# An antibody Fv against a Rhizobium DUF982 domain-containing protein

Target sequence: MGKKDIGKFQPVRIKLGGRFRVVRTVHHAYKLMVTEWPIHDGPALYRAEVTCLDAFNDATPAAEVRKKFLVAASEAHLEYVV

Starting Fv, numbered sequentially along each chain: VH: EVQLQESGAELMKPGASVKISCKATGYIFIRYFIEWIKQRPGHSLEWIGEILPFDGFTYYNEKVKGKVTFTADASSNTAYMQLSSLTSEDSAVYYCARRDREKDYWGQGTTLTVSS VL: DIELTQSPATLSVTPGDSVSLSCRASQSIDEALHWYQQKSHESPRLLIKYRNQLLSGIPSRFSGSGSGTDFTLSINSVETEDFGVYFCQQSFDILLTFGGGTKLDIK

Backbone model:
């Protein structure tokens, strides 16, 4: 089963908007970054967003999105549990 | 300036299908989800679901499964919602909306009336 | 589904009054409660996100409080442009739901 079939990755629990969210898909991670992220510009945020777009085009695995998403979370000083 | 312009009011008969449009201007259309919301007269708002125009990804409220189909056309910056097998329960105002980190943007609403 | 119950259904007031609108969730939703305003013949507008975060351009007479299951929208010194219907909405679950609304009406 290829990475493009579901866009799922190992879940990340991340605290946004005062509560932990369980993030398990590329689309969910992307939505949080473009609608709820506490910062508007950061190199890790930008890289994570672009990686999501690449994954939507089947150009990178969902696991790579997860890695970039966590780096973006660290950049924004967000709590997360893996 | 971000604007969402919906198609005009529709008067339909039971059993028909209708396609409501939502034209977006003022931002990069494919980069943001478009959400669809239903409001029957005197009732609350009901979230129908969303589409990401970039790749056509959709997520639907389970209660509308089989009733509603979302599409998007990047060349015209327009999102669409098709409702099938119309009944009087589908009579409502339908909104498209888009949210970013700072605010929300709503279409003006499309009134759908289904009557025999 | 997470059910949101708003009370009262209608609240009639005179401009200048201060009011509180209640929203109760059927389960704990932490702070994932948002407030919308809908004036007659208009689209809804988000006022407050995540319990108490006022959106840009929303007057400071609006405020929100609460957590878990009980939430309150407060309007200090109601103005004539504030009349309309107020909805709460939760984003704790992926299936977003709205409360039934409170109509703020002129006395």
């Amino acid at each position: 089963m290829g990475k493009k079939d579901i866009g799922k990755f190992q879940p990340v629990r991340i605290k946004l908007g005062g509560r932990f969210r369980v993030v398990r898909t590329v689309h969910h991670a992307y939505k949080l970054m473009v609608t709820e992220w506490p910062i508007h510009d950061g190199p890790a945020l930008y890289r994570a967003e672009v990686t999501c777009l690449d994954a939507f085009n089947d150009a990178t695995p969902a696991a790579e999105v997860r890695k970039k998403f966590l780096v973006a979370a660290s950049e924004a000083h967000l709590e997360y549990v893996v | 300036e971000v604007q969402l312009q919906e198609s005009g009011a529709e008067l339909m008969k039971p059993g028909a299908s209708v396609k409501i449009s939502c034209k977006a201007t003022g931002y990069i259309f494919i980069r943001y989800f478009i959400e669809w919301i239903k409001q029957r007269p005197g009732h609350s708002l009901e979230w129908i679901g969303e589409i990401l125009p970039f790749d056509g990804f959709t997520y639907y409220n389970e209660k509308v499964k089989g009733k509603v189909t979302f599409t998007a056309d990047a060349s015209s910056n327009t999102a669409y919602m098709q409702l099938s097998s119309l009944t009087s329960e589908d009579s409502a105002v339908y909104y498209c909306a888009r949210r970013d980190r700072e605010k929300d943007y709503w279409g003006q609403g499309t009134t759908l009336t289904v009557s025999s | 589904d997470i059910e949101l119950t708003q009370s009262p259904a209608t609240l009639s007031v005179t401009p200048g009054d201060s009011v509180s609108l209640s929203c109760r969730a059927s389960q704990s939703i932490d702070e994932a409660l948002h407030w919308y305003q809908q004036k007659s013949h208009e689209s809804p507008r988000l006022l407050i996100k995540y319990r108490n975060q006022l959106l840009s351009g929303i007057p400071s007479r609006f405020s929100g409080s609460g957590s878990g299951t009980d939430f309150t929208l407060s309007i200090n010194s109601v103005e004539t442009e504030d009349f309309g219907v107020y909805f709460c909405q939760q984003s704790f679950d992926i299936l977003l739901t709205f409360g039934g609304g409170t109509k703020l009406d002129i006395k």

All structures and binding changes described here were computed, not observed in experiments.

## The heavy-chain loops

The first step was R to L at heavy-chain position 99, where the arginine only grazed target T35. The modelled interaction got weaker. Leucine was equally peripheral, while heavy-chain E35 gained a salt bridge to target K31 and light-chain D30 lost its contact with target R19. The effect was probably indirect.

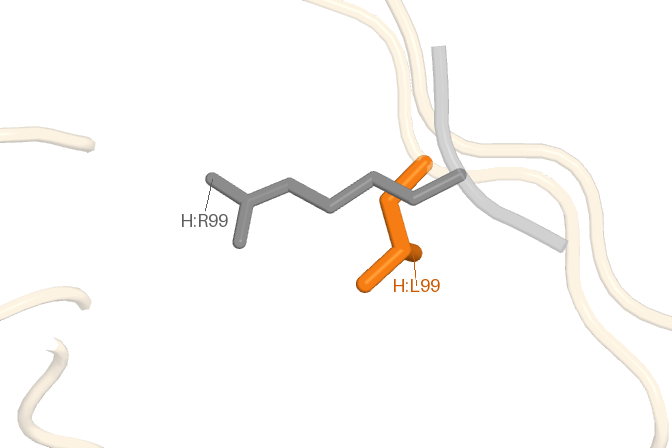
Heavy-chain R to L at position 99, with no target residue near enough to draw; close-ups show old side chains gray, new ones orange and target residues blue. These views use one predicted model apiece and draw its polar contacts as dashes; the text counts only contacts that most of the models share.

Next came D to N at heavy-chain position 55. The aspartate hydrogen-bonded to target H27 and lay against both H27 and F56. The calculation strongly disfavored this substitution, and no reliable binding mode emerged. Since asparagine has nearly the same shape, the lost charge or altered hydrogen bonding may have mattered.

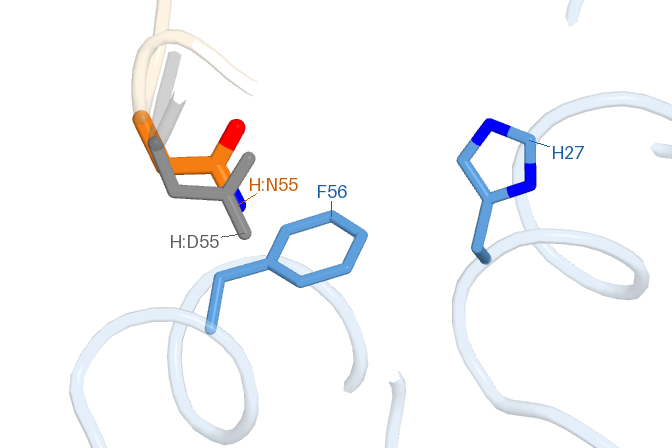
Heavy-chain D to N at position 55, with target H27 and F56.

The third step paired heavy-chain F to T at position 57 with D to F at position 100. F57 rested on target H27, and D100 skimmed target V34 and T35. Together they were predicted to impair binding severely. The Fv could not be placed with confidence, and either the removed ring or the added one could have been responsible.

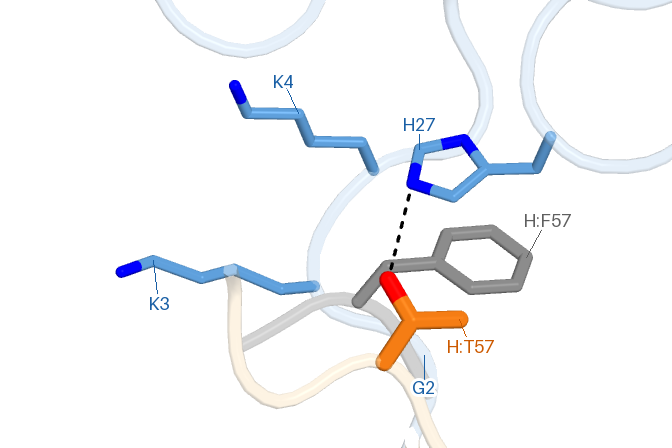
Heavy-chain F to T at position 57, with target G2, K3, K4 and H27.

Heavy-chain F to I at position 33 was then combined with F to Y at position 57. The original rings contacted target K31 and H27, respectively. The modelled interaction got far weaker, again without a dependable structure. Branched isoleucine may have been a poor substitute for a flat ring against the lysine, although this step could not separate the substitutions.

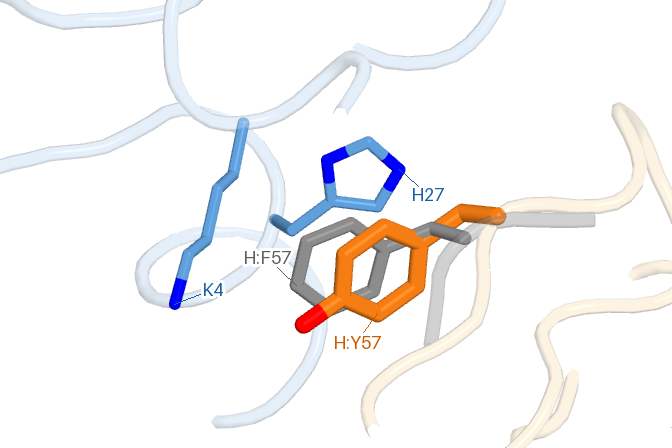
Heavy-chain F to Y at position 57, with target K4 and H27.

## CDR-H3 and CDR-L3

The fifth step made E to I at heavy-chain position 102 and F to Y at light-chain position 92. E102 touched target H40, while F92 lay against target R19 and hydrogen-bonded to it through the backbone. The pair was predicted to boost binding and entered the incumbent, the best design so far. Y92 kept the same interactions and I102 had no consistent partner, so the contacts did not explain the gain.

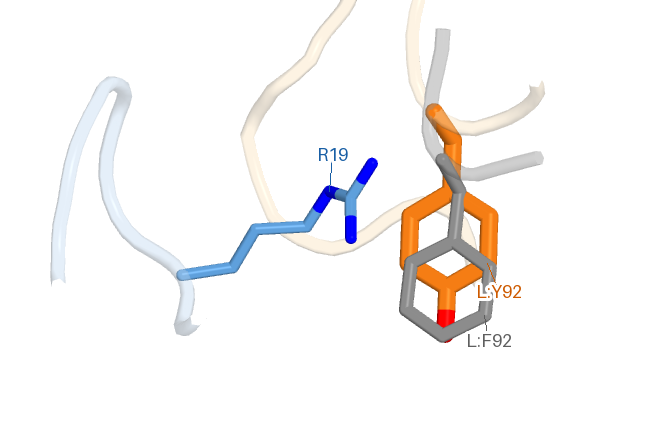
Light-chain F to Y at position 92, with target R19.

On that background came heavy-chain R to W at position 99 and light-chain S to N at position 91. R99 brushed target V34 and T35, and S91 now just reached target R21. The calculation favored the combination, and both were carried forward. W99 remained marginal, but the N91 backbone hydrogen-bonded to target R19, as serine's had in the starting design. Heavy-chain E35 formed a salt bridge with target K31, and heavy-chain R101 and I102 settled against target V34 and H40, respectively. The loops may simply have seated better.

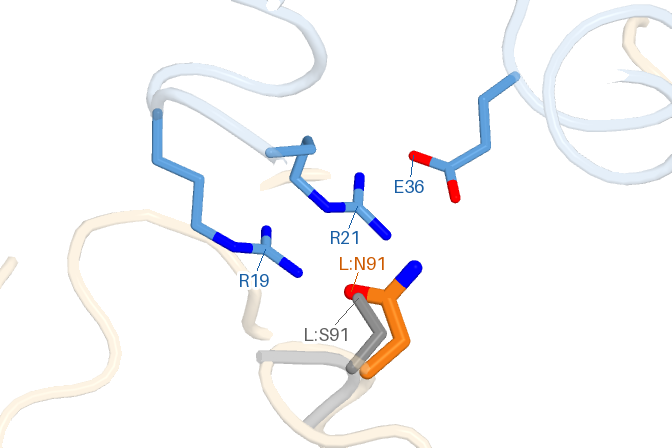
Light-chain S to N at position 91, with target R19, R21 and E36.

## The helical face of the target

Two heavy-chain substitutions followed, E to D at position 35 and L to Y at position 52. E35 held the salt bridge to target K31, and L52 nestled against target Y30 and F56. These were predicted to destabilize the complex greatly. The shorter aspartate scarcely reached K31. Tyrosine added contact with target H27, but heavy-chain R31 left target L53 for E49 and heavy-chain D55 lost target F56. Both insufficient reach and crowding were plausible causes.

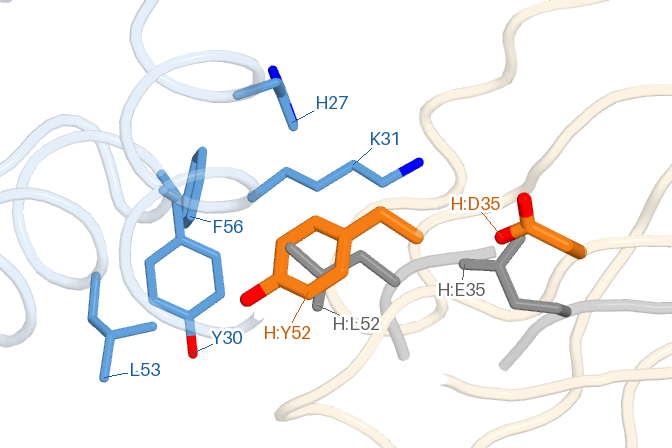
Heavy-chain L to Y at position 52 and E to D at position 35, with target H27, Y30, K31, L53 and F56.

The eighth step made heavy-chain R to L at position 31 and R to Y at position 101. R31 touched target L53 and hydrogen-bonded through its backbone to target Y30. R101 formed a salt bridge with target E49, hydrogen-bonded to the M33 and V34 backbone, and lay along V34, T35, W37 and H40. Predicted binding diminished sharply. L31 preserved its contacts, whereas Y101 retained only H40, pointing to the loss of arginine's charge and hydrogen bonds at 101.

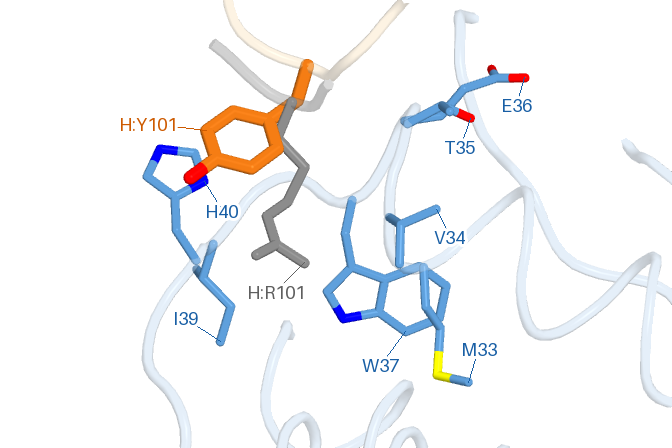
Heavy-chain R to Y at position 101, with target M33 through W37, I39 and H40.

## CDR-L3 and CDR-H2

Light-chain I to E at position 94 was tried alone, replacing a residue with no persistent target contact. The modelled interaction got stronger, and this design became the incumbent. Glutamate formed a salt bridge with target R21 and both touched and hydrogen-bonded to target H28. An idle hydrophobic residue had apparently given way to an acid that complemented a basic patch.

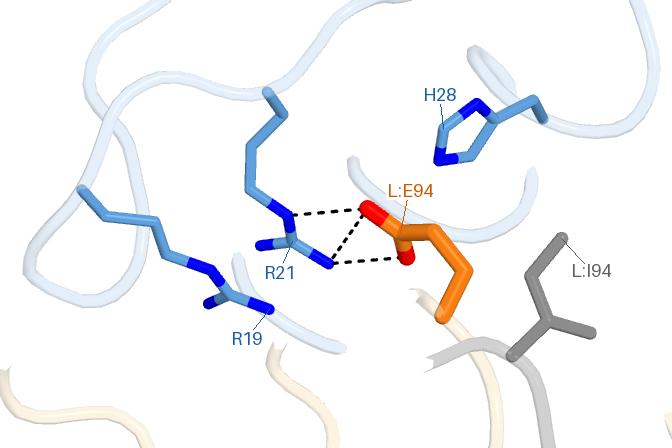
Light-chain I to E at position 94, with target R19, R21 and H28.

The tenth step combined heavy-chain T to N at position 58 with light-chain Y to D at position 92. T58 grazed target K3, while Y92 had its packing and backbone hydrogen bond with target R19. Predicted binding hardly changed, and the incumbent stayed. N58 remained peripheral and D92 largely let go of R19. Light-chain D93 took over from E94 at target R21 and H28, and light-chain E31 reached target G18, perhaps compensating.

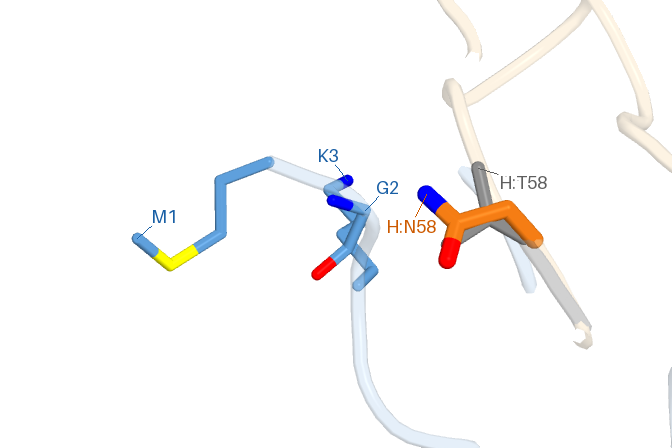
Heavy-chain T to N at position 58, with target M1, G2 and K3.

Heavy-chain D to S at position 55 then accompanied light-chain N to L at position 91. D55 hydrogen-bonded to target H27 and touched F56, and the N91 backbone bonded to target R19. The pair was predicted to impair binding. Those interactions all survived, although light-chain E94 no longer packed against target H28. As with asparagine earlier, losing the charge at 55 may have hurt, but L91 could also have contributed.

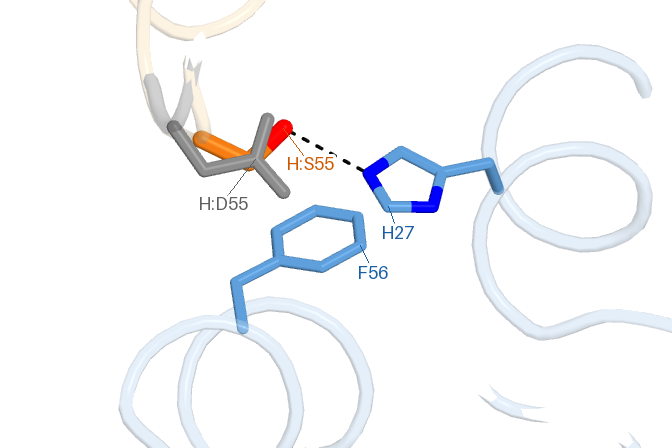
Heavy-chain D to S at position 55, with target H27 and F56.

The twelfth step revisited heavy-chain R to L at position 31 and F to Y at position 57. R31 engaged target Y30 and L53, and F57 now contacted target K3, K4 and H27. The calculation was essentially indifferent, so neither was kept. L31 retained its contacts, Y57 held only H27, and light-chain E94 disengaged without an evident cost. This tolerance suggested that I33 and Y101 had driven the earlier large losses, though the backgrounds differed.

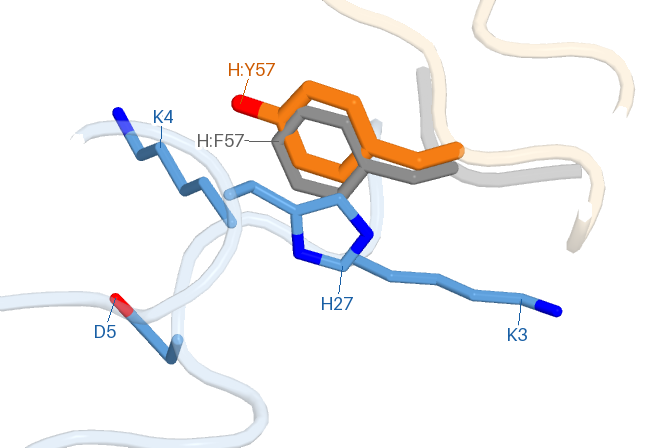
Heavy-chain F to Y at position 57, with target K3, K4, D5 and H27.

## Aromatic contacts and the light-chain edge

Next were heavy-chain R to W at position 31 and F to W at position 54. Both original residues touched target L53, and F54 also covered target F56 and N57. The modelled complex was heavily destabilized. W54 added a hydrogen bond to N57, but W31 lost L53 and light-chain E94 lost target R21 and H28. The bulky rings may together have shifted the Fv.

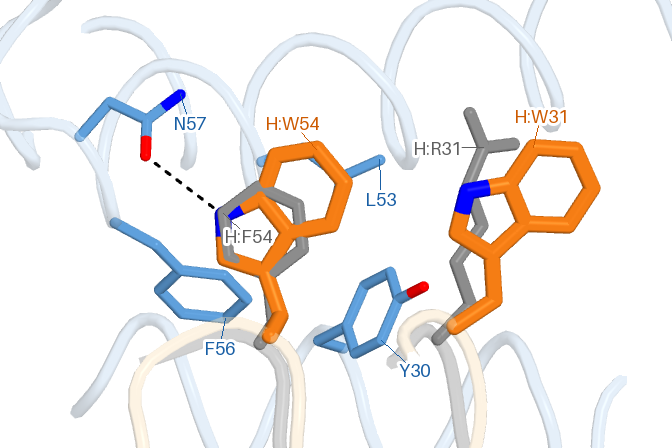
Heavy-chain F to W at position 54 and R to W at position 31, with target Y30, L53, F56 and N57.

Heavy-chain L to A at position 52 was paired with light-chain Y to H at position 50. L52 sat against target Y30 and F56, while Y50 touched target G17 and hydrogen-bonded to E36. The calculation disfavored the pair. Alanine lost leucine's packing, and heavy-chain F54 moved from target L53 and N57 toward H27 and Y30, perhaps filling the gap. Histidine kept G17 but lost the E36 bond, so either substitution could have been costly.

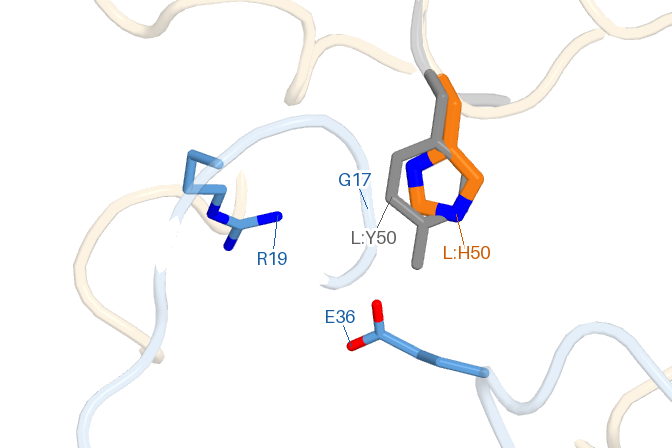
Light-chain Y to H at position 50, with target G17, R19 and E36.

The fifteenth step made light-chain Y to F at position 92 and E to P at position 94. Y92 engaged target R19, and E94 held target R21 and H28. These were predicted to diminish binding. F92 preserved the R19 interactions, but proline found no lasting partner, and heavy-chain F57 lost target K4. Removing the acid was the likelier cause, consistent with its earlier benefit on its own.

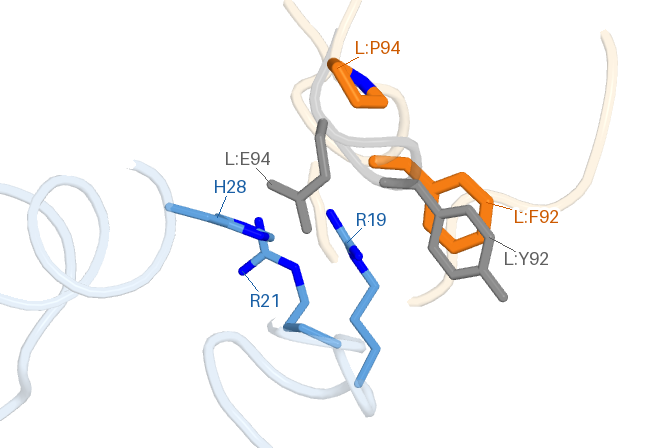
Light-chain E to P at position 94 and Y to F at position 92, with target R19, R21 and H28.

## The whole interface

The best design came from the ninth step and was predicted to bind far better than the starting Fv, with a confidently modelled interface. It carried heavy-chain W99 and I102 and light-chain N91, Y92 and E94.

Its sequence: VH: EVQLQESGAELMKPGASVKISCKATGYIFIRYFIEWIKQRPGHSLEWIGEILPFDGFTYYNEKVKGKVTFTADASSNTAYMQLSSLTSEDSAVYYCARWDRIKDYWGQGTTLTVSS VL: DIELTQSPATLSVTPGDSVSLSCRASQSIDEALHWYQQKSHESPRLLIKYRNQLLSGIPSRFSGSGSGTDFTLSINSVETEDFGVYFCQQNYDELLTFGGGTKLDIK

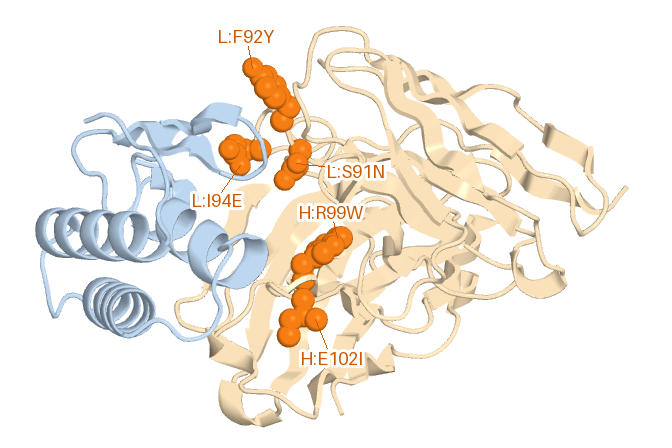
The final complex, with the target pale blue, the binder pale orange and the side chains that differ from the start as orange spheres.

The predictions favor charge complementarity around a closely fitted hydrophobic patch. On the heavy chain, that means arginine at 101 for target E49 and the nearby backbone, aspartate at 55 for target H27, and glutamates at 35 and 50 with F33 around target K31. Heavy-chain L52 and F54 suit target Y30, L53 and F56, with an aromatic residue at 57 against target H27.

On the light chain, the predictions favor an acid at 94 for target R21 and H28, backbone hydrogen bonds from 91 and 92 to target R19, and tyrosine at 50 for target E36. Only E94 was shown to help the modelled binding by itself, and most other preferences rest on paired substitutions. The calculations argue against neutralizing heavy-chain D55 or R101, shortening heavy-chain E35, resizing heavy-chain L52, or placing tryptophans together at heavy-chain 31 and 54.